# Substitutions in an antibody Fv against a fungal Cyanovirin-N domain-containing protein

The target was a Cyanovirin-N domain-containing protein from the Colletotrichum destructivum species complex: MKFFALTPLLLSIGGAAANARYCLCAADGNGEDQATRRVCNRYIEGVLKMNDGGSVHLGKTSDGLDHDLCVGDTDDAFIWEDFGRQCQEIGKVASLNCWRDDD

The starting antibody Fv was: VH: EVQLVESGGGLIQPGGSLRLSCAASGLTVSSNFMHWVRQAPGKGLEWVSVLQSPSLIYYADSVKGRFTISRNNSKNTLYLQMNSLRAEDTAIYYCARQKRFYLDSWGQGTLVTVSS VL: DIQMTQSPSSVSASVGDRVTITCRASQGINKNLAWYQQKPGKAPQLLIYAASNLQSGVPPRFSGSGSGTDFTLTITSLQPEDFASYYCQQPGSWGRFTFGGGTKVEIK

The two are predicted to dock like this:
């Protein structure tokens, strides 16, 4: 059974949760690499479902901070709120940072 | 090509309310972390609020309970509802887009003056 | 809460001078610091990110350095268009950003 419904509906409403290709867990303005890795591994292992149905891998930021970064295939890979909730529950980290490839 | 245009500033008495708007083009407000930053005349920059998503909203302590950040996605517009205004809220208010950890796009600002 | 202490609050300088501005964080922030330039009557513009990376279009006379708690912005040969205010910023906890108090660079 293919399940389009939530992600296409969210995109088509225009008021839906924001999506991103890149996400990390953050605290005190810094990346929290262990939390990011833990959350990202749940997507990699298939415990959490990618919003775009695509692949996911662990990478690094390219801005000289060299933080662990969870990377999807498209700007629709992650729902920000879902990633942020995982940072809080699994990583015990209260904030996130997510962004799109086209920015 | 990114443009952020603030409006809705003006002169208001203490205790009054104003709603600021930030109309965006070249970016989608709902796909970006959006901030308000203010600057009192002759003073430095003071962060006010961020809207990351409808459930991920943060405020400076000085405005908590009085200011509400929101957006209208169909109009691609960010808002700041300011209630119970005080003289110390007098400032130019900027909207800004966060990229990664920094504010890479800013509007021109709109002046709010709170005085009798 | 991380506080940013920026100094000096102002500096008078001539065209061609070297200007150094410092910013100190109350706690370690790695290299997670930005510098903004604000010309009179204009909005701020991002100048340097991640302590030392120049934003696109920024002249090479600007440089940033530092890690941890102590950060420096240097202008190696001041030009007329560099008379402006400069702010450091870090992306604090819970989505809140913190700015330094600013440094006004004025013509001598």
């Amino acid at each position: 059974m293919k399940f389009f419904a939530l992600t296409p509906l969210l995109l088509s409403i225009g008021g839906a949760a924001a999506n991103a290709r890149y996400c990390l867990c953050a605290a005190d303005g810094n990346g929290e690499d262990q939390a990011t890795r833990r959350v990202c591994n749940r997507y990699i292992e298939g415990v959490l479902k990618m919003n775009d149905g695509g692949s996911v891998h662990l990478g690094k930021t390219s801005d000289g901070l060299d933080h662990d970064l969870c990377v999807g295939d498209t700007d629709d890979a992650f729902i920000w709120e879902d990633f942020g909730r995982q940072c809080q529950e699994i990583g015990k980290v209260a904030s996130l940072n997510c962004w799109r490839d086209d920015d | 090509e990114v443009q952020l245009v603030e409006s809705g500033g003006g002169l208001i008495q203490p205790g009054g309310s104003l709603r600021l708007s930030c109309a965006a083009s070249g970016l989608t407000v709902s796909s970006n972390f959006m901030h308000w930053v203010r600057q009192a005349p002759g003073k430095g920059l003071e962060w006010v609020s961020v809207l990351q998503s409808p459930s991920l909203i943060y405020y400076a302590d000085s405005v908590k309970g009085r200011f509400t950040i929101s957006r209208n996605n169909s109009k691609n517009t960010l808002y700041l509802q300011m209630n119970s205004l005080r003289a110390e809220d007098t400032a130019i208010y900027y909207c800004a887009r966060q990229k990664r950890f920094y504010l890479d796009s800013w509007g021109q600002g709109t002046l709010v003056t709170v005085s009798s | 809460d991380i506080q940013m202490t920026q100094s000096p609050s102002s500096v008078s300088a001539s065209v061609g001078d070297r200007v150094t501005i410092t910013c100190r964080a109350s706690q370690g922030i790695n290299k997670n610091l930005a510098w903004y330039q604000q010309k009179p009557g204009k909005a701020p513009q991002l100048l340097i990110y991640a302590a030392s990376n120049l934003q696109s279009g920024v002249p090479p006379r600007f440089s940033g350095s530092g890690s941890g708690t102590d950060f420096t912005l240097t202008i190696t040969s001041l030009q007329p268009e560099d008379f402006a205010s400069y702010y450091c910023q870090q992306p604090g906890s819970w989505g809140r950003f913190t700015f330094g108090g600013g440094t006004k660079v004025e013509i001598k």

The site comprised helical residues W80 and E81, a strand from L96 to W99, and loop segments including A27 to N30, S62 to L65 and the acidic tail ending in D103. Numbering is sequential along each chain rather than by an antibody scheme. Binder residues are always marked heavy or light, and unmarked residues belong to the target.

Every structure and binding outcome here came from computation, and none was measured. At each step a script made substitutions in the best design so far, called the template. The first template was the starting Fv, which could not be placed reliably on the target.

## 1. Heavy Y58F

Heavy Y58F left the predicted hold on the target about as it was. The new CDR-H2 phenylalanine, lacking tyrosine's hydroxyl, only grazed A94, and there was no dependable starting pose to compare it with. The substitution was not kept.

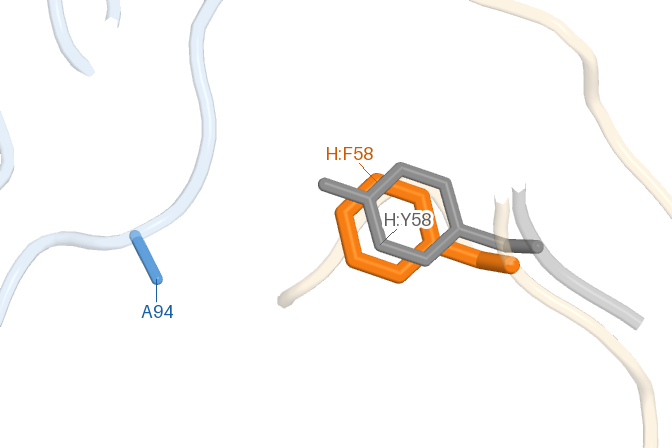
Heavy Y58F is shown near target A94, with the old side chain gray, the new one orange and the target residue blue. Dashes in these pictures mark polar contacts in a single prediction; the text follows the consensus of the predictions, so the two can differ.

## 2. Heavy N32S

Compared with the template, the Fv carrying heavy N32S showed essentially no change in predicted affinity. The smaller polar side chain in CDR-H1 made only marginal contact with W80, and the starting Fv remained the template.

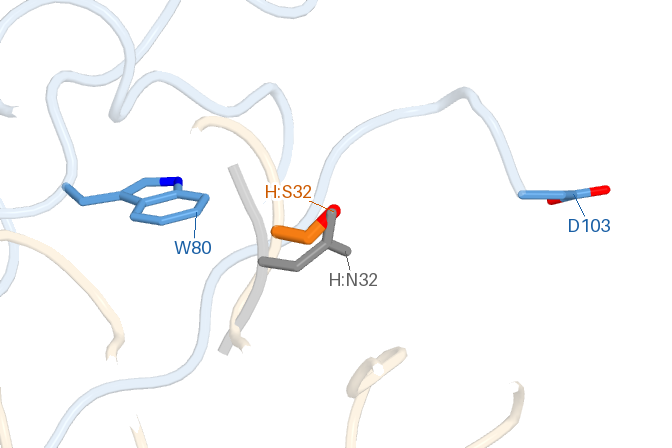
Heavy N32S is shown with target W80 and D103.

## 3. Heavy S31Y

Introducing heavy S31Y brought an improvement in predicted binding. Where the serine had no reliable placement, the CDR-H1 tyrosine lay against R100. An aromatic ring offers an arginine a broad surface, which may have helped anchor the loop. This variant became the template.

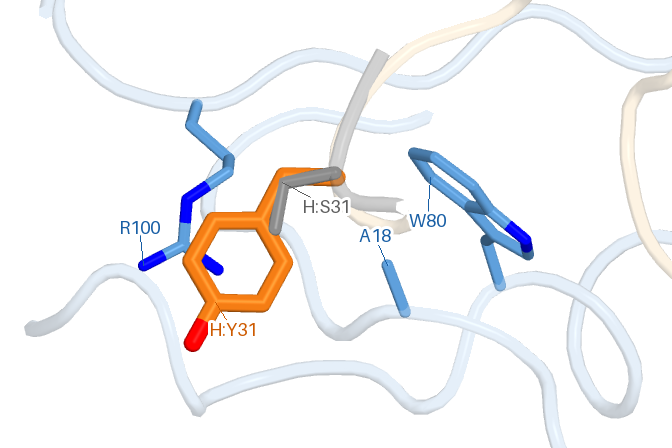
Heavy S31Y is shown with target A18, W80 and R100.

## 4. Light S93A

For light S93A, computed binding was about flat. The CDR-L3 serine had rested against D28 and hydrogen-bonded to both its backbone and its side chain. Alanine kept the packing and lost the bonds, which suggested that they added little net stability. The serine stayed.

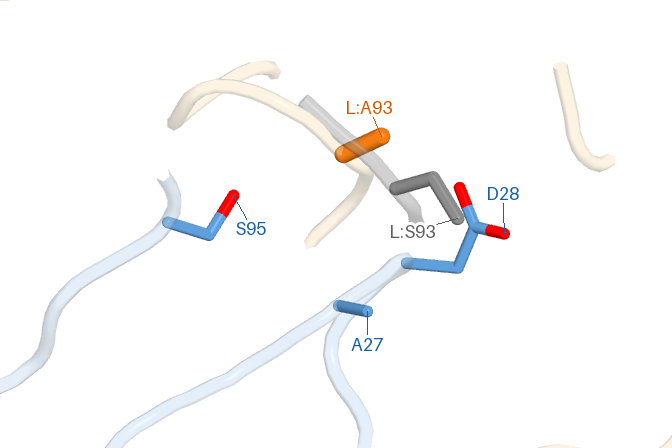
Light S93A is shown with target A27, D28 and S95.

## 5. Light S93N

The light S93N variant was predicted to engage the target about as strongly as the template did. Asparagine kept the hydrogen bond to the D28 backbone, lost the one to its side chain, and packed against A27 as well as D28. The position seemed tolerant, and the template was unchanged.

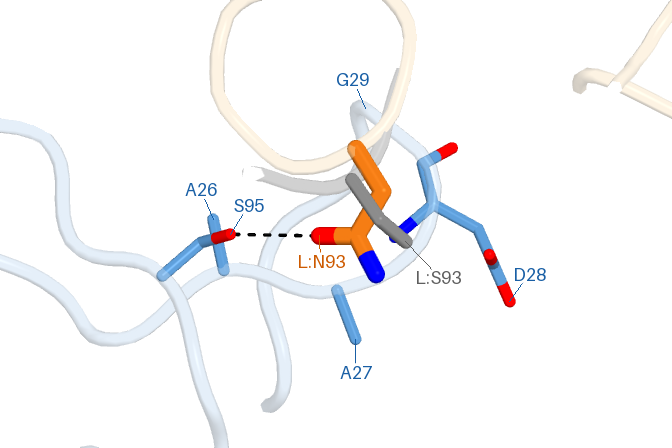
Light S93N is shown with target A26 to G29 and S95.

## 6. Heavy L56Q and light G28P

Against the template, heavy L56Q with light G28P was predicted to make a poorer binder. Heavy L56 in CDR-H2 had leaned on E81, while light G28 in CDR-L1 had only brushed target N30. The variant had no reliable pose and was dropped. Either the loss of nonpolar packing or proline's constraint on the backbone could have been responsible.

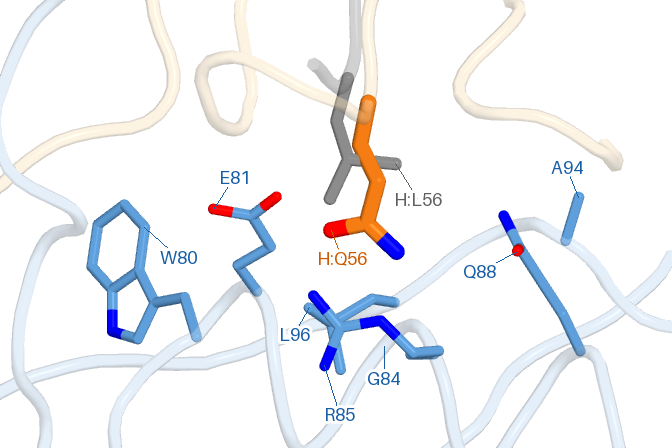
Heavy L56Q is shown with target residues including W80, E81, Q88 and L96.

## 7. Heavy L56A

Heavy L56A left the modelled hold on the target far looser than the template's. With the leucine that had packed against E81 cut back to a methyl group, the Fv could no longer be placed with confidence. This substitution stood alone, so it pointed to a need for leucine's bulk or shape beside the helix. Leucine was retained.

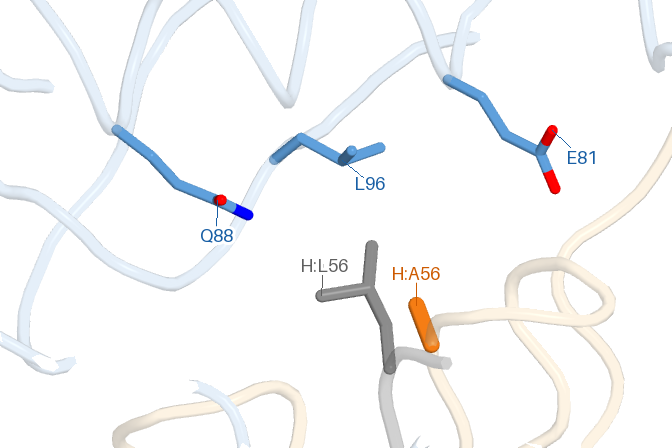
Heavy L56A is shown with target E81, Q88 and L96.

## 8. Light P91L

Compared with the template, the Fv carrying light P91L showed a gain in predicted affinity. The main-chain hydrogen bond between this CDR-L3 position and G29 persisted, but proline's packing against G29 disappeared, as did a salt bridge from heavy R97 to D103. The contacts therefore did not explain the gain. The substitution was carried forward.

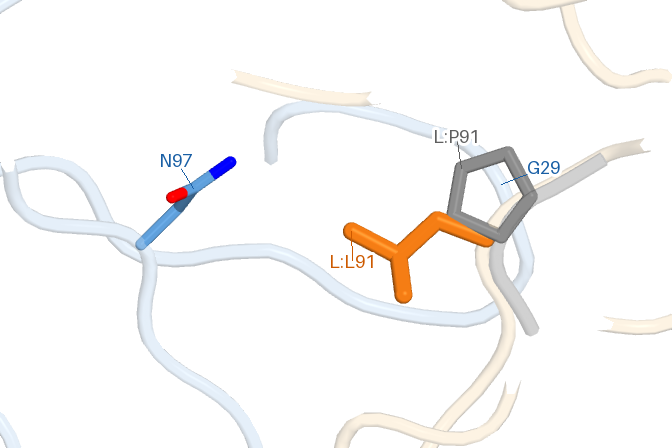
Light P91L is shown with target G29 and N97.

## 9. Heavy F101T and light N30L

Introducing heavy F101T with light N30L brought a steep decline in predicted binding. Heavy F101 in CDR-H3 had nestled against L24, L65 and H67, whereas light N30 in CDR-L1 had only skimmed target N30, L65 and H67. No trustworthy pose remained, and the pair was discarded. Losing an aromatic ring from a largely nonpolar patch seemed the likelier cause, though neither substitution was tested alone.

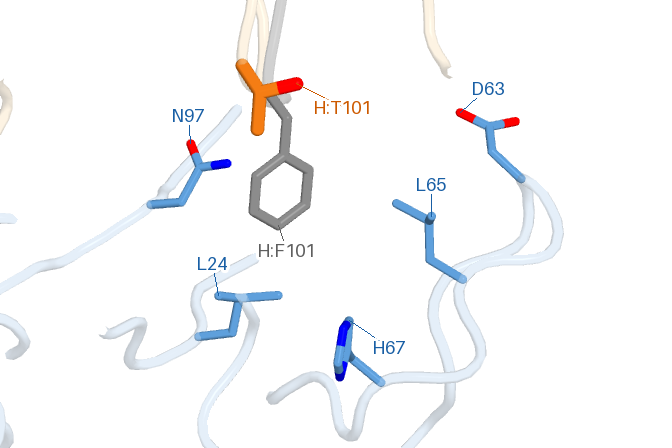
Heavy F101T is shown with target L24, D63, L65, H67 and N97.

## 10. Heavy Y31L and heavy L56R

For heavy Y31L with heavy L56R, computed binding was down. Heavy L31 kept the packing against R100 and added A18. Heavy R56 still lay against E81, reached G84 and L96, and hydrogen-bonded to Q88 and the backbones of G84 and A94. Elsewhere, heavy R97 and heavy K99 gained salt bridges to D103, while heavy K99 lost its bridge to D102.

These richer contacts did not account for the decline, and the two substitutions could not be judged separately. Neither was kept.

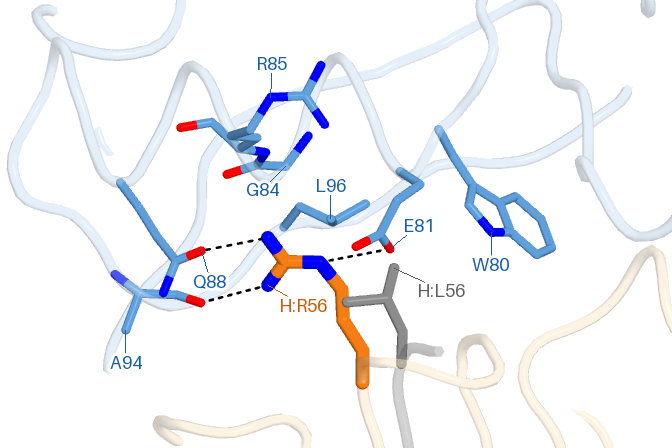
Heavy L56R is shown with target residues including E81, G84, Q88, A94 and L96.

## 11. Heavy F33P and light Y49M

The variant with heavy F33P and light Y49M was predicted to engage the target far less strongly than the template did. Heavy F33 in CDR-H1 had packed against W80, and the framework residue light Y49 had scarcely reached D63. The variant had no dependable pose and was set aside. Proline removes both an aromatic ring and a backbone hydrogen-bond donor, a plausible cause, but the methionine may have contributed.

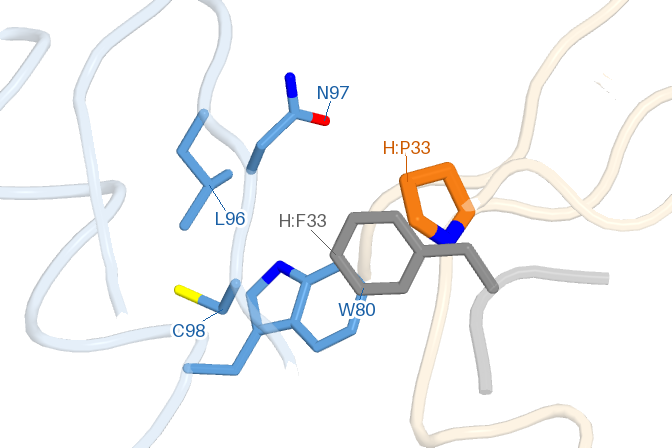
Heavy F33P is shown with target W80, L96, N97 and C98.

## 12. Heavy S55A and heavy R100H

Against the template, heavy S55A with heavy R100H was predicted to give a poorer binder. Heavy S55 in CDR-H2 had hydrogen-bonded to E81 through both backbone and side chain, whereas alanine merely packed there. In CDR-H3, histidine preserved arginine's backbone bond to N97 and its packing against W99, and added a hydrogen bond to W99. Heavy K99 lost its salt bridge to D102.

The cost may have come from the missing E81 bonds or from reduced positive charge near an acidic surface. The template stood.

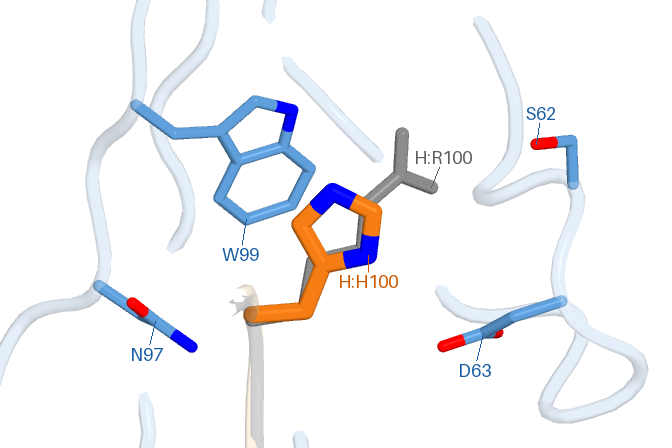
Heavy R100H is shown with target S62, D63, N97 and W99.

## 13. Heavy R100K and light N30G

Heavy R100K with light N30G left the predicted hold on the target tighter. Lysine retained the positive charge, the backbone bond to N97 and the contact with W99. Light G30 still grazed target N30 but no longer reached L65 or H67.

The larger changes lay elsewhere. D103 gained a main-chain hydrogen bond with heavy T28, packing from heavy Y31 and a salt bridge from heavy R97. Meanwhile heavy K99 lost its bridge to D102, heavy F101 its packing against L24, and light N32 its packing against G29. A closer grip on the terminal aspartate may have outweighed those losses, though neither substitution could be credited alone. Both entered the template.

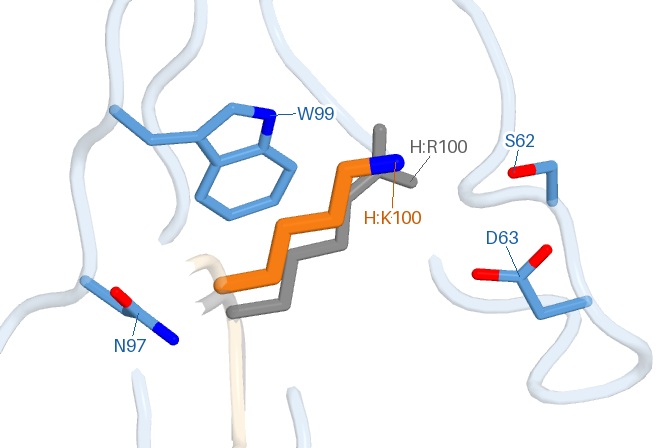
Heavy R100K is shown with target S62, D63, N97 and W99.

## 14. Heavy N32F

Compared with the template, the Fv carrying heavy N32F showed a loss of predicted affinity. The asparagine had lightly touched W80 and D103, and phenylalanine brushed only W80. D103 lost its contacts with heavy T28, heavy Y31 and heavy R97, although heavy K99 regained its bridge to D102. Since serine had been neutral here in the starting Fv, the bulky ring may have disturbed the seating of the tail. Asparagine was retained.

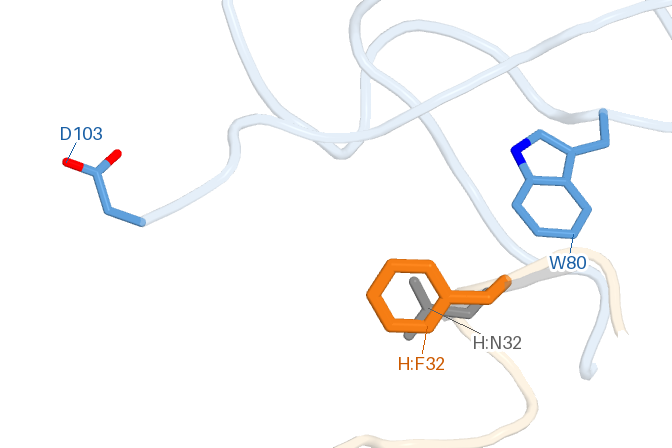
Heavy N32F is shown with target W80 and D103.

## 15. Light L91A

Introducing light L91A brought a large decline in predicted binding. The main-chain bond to G29 survived, but heavy T28 and heavy Y31 lost their contacts with D103, and heavy Q98 lost its hydrogen bond to N97. Heavy F101 regained L24. With leucine ahead of both proline and alanine, its bulk may have supported the neighboring heavy-chain loops. It stayed in the template.

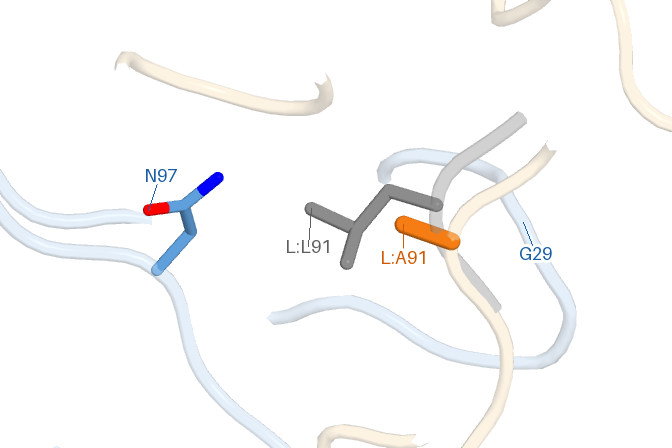
Light L91A is shown with target G29 and N97.

## 16. Heavy Y31E

For heavy Y31E, computed binding was down. Tyrosine had packed across R100, D102 and D103. Glutamate kept only R100, forming a salt bridge with it, and heavy T28 lost its main-chain bond to D103. A carboxylate suited the arginine but probably repelled the nearby aspartates while offering less surface than the ring. The substitution was not kept.

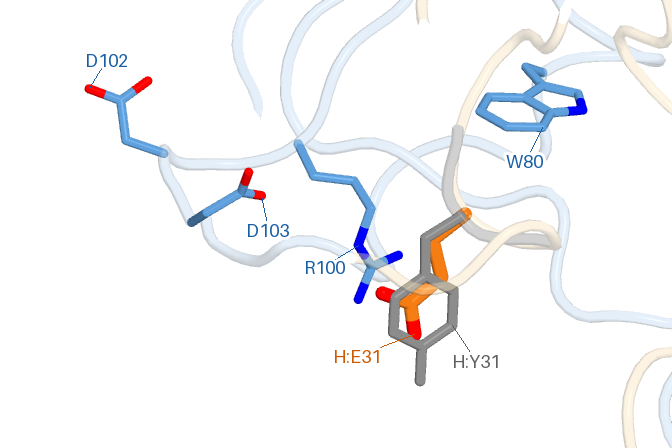
Heavy Y31E is shown with target W80, R100, D102 and D103.

## The final design and what the predictions favored

The best design came from step 13 and carried heavy S31Y, heavy R100K, light N30G and light P91L. It was predicted to bind far better than the starting Fv, with a confidently modelled interface.

Its sequence was: VH: EVQLVESGGGLIQPGGSLRLSCAASGLTVSYNFMHWVRQAPGKGLEWVSVLQSPSLIYYADSVKGRFTISRNNSKNTLYLQMNSLRAEDTAIYYCARQKKFYLDSWGQGTLVTVSS VL: DIQMTQSPSSVSASVGDRVTITCRASQGIGKNLAWYQQKPGKAPQLLIYAASNLQSGVPPRFSGSGSGTDFTLTITSLQPEDFASYYCQQLGSWGRFTFGGGTKVEIK

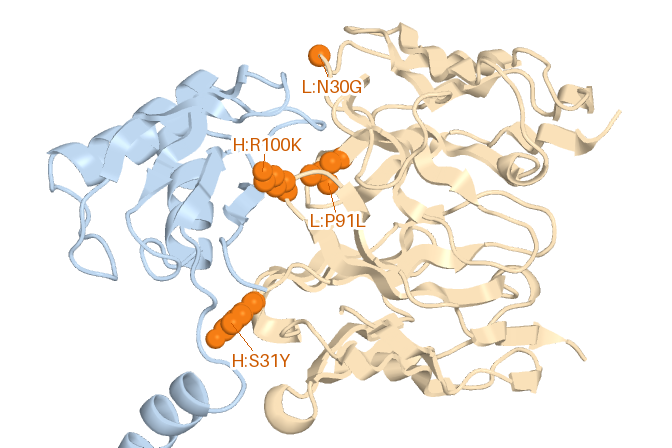
The whole final complex is shown with the target pale blue, the binder pale orange and side chains that differ from the start as orange spheres.

At the acidic tail, the predictions favored an aromatic ring supported by positive charge. Heavy Y31 spanned R100, D102 and D103, heavy R97 and heavy K99 formed salt bridges to D103, and heavy T28 bonded to its backbone. Along the strand, heavy Q98 and the backbone of heavy K100 bonded to N97, and that lysine lay against W99, although its benefit was seen only together with light G30.

Around the helix and the L65 patch, they favored substantial nonpolar side chains: heavy L56 against E81, heavy F33 against W80 and C98, and heavy F101 against L65. The evidence for both phenylalanines came from paired substitutions. Heavy S53 gave E81 a hydrogen-bond partner.

On the light chain, leucine was preferred at position 91, apparently for structural support. Light L91 and light N32 bonded to the G29 backbone, while light Y49, light A50 and light N53 met D63. Light S93, beside D28, tolerated alanine or asparagine.

The predictions argued against trimming heavy L56 or light L91 to alanine, placing a bulky ring at heavy position 32, or putting an acid at heavy position 31. They also cautioned against judging a substitution by its new bonds, since several variants gained hydrogen bonds or salt bridges and still lost predicted affinity.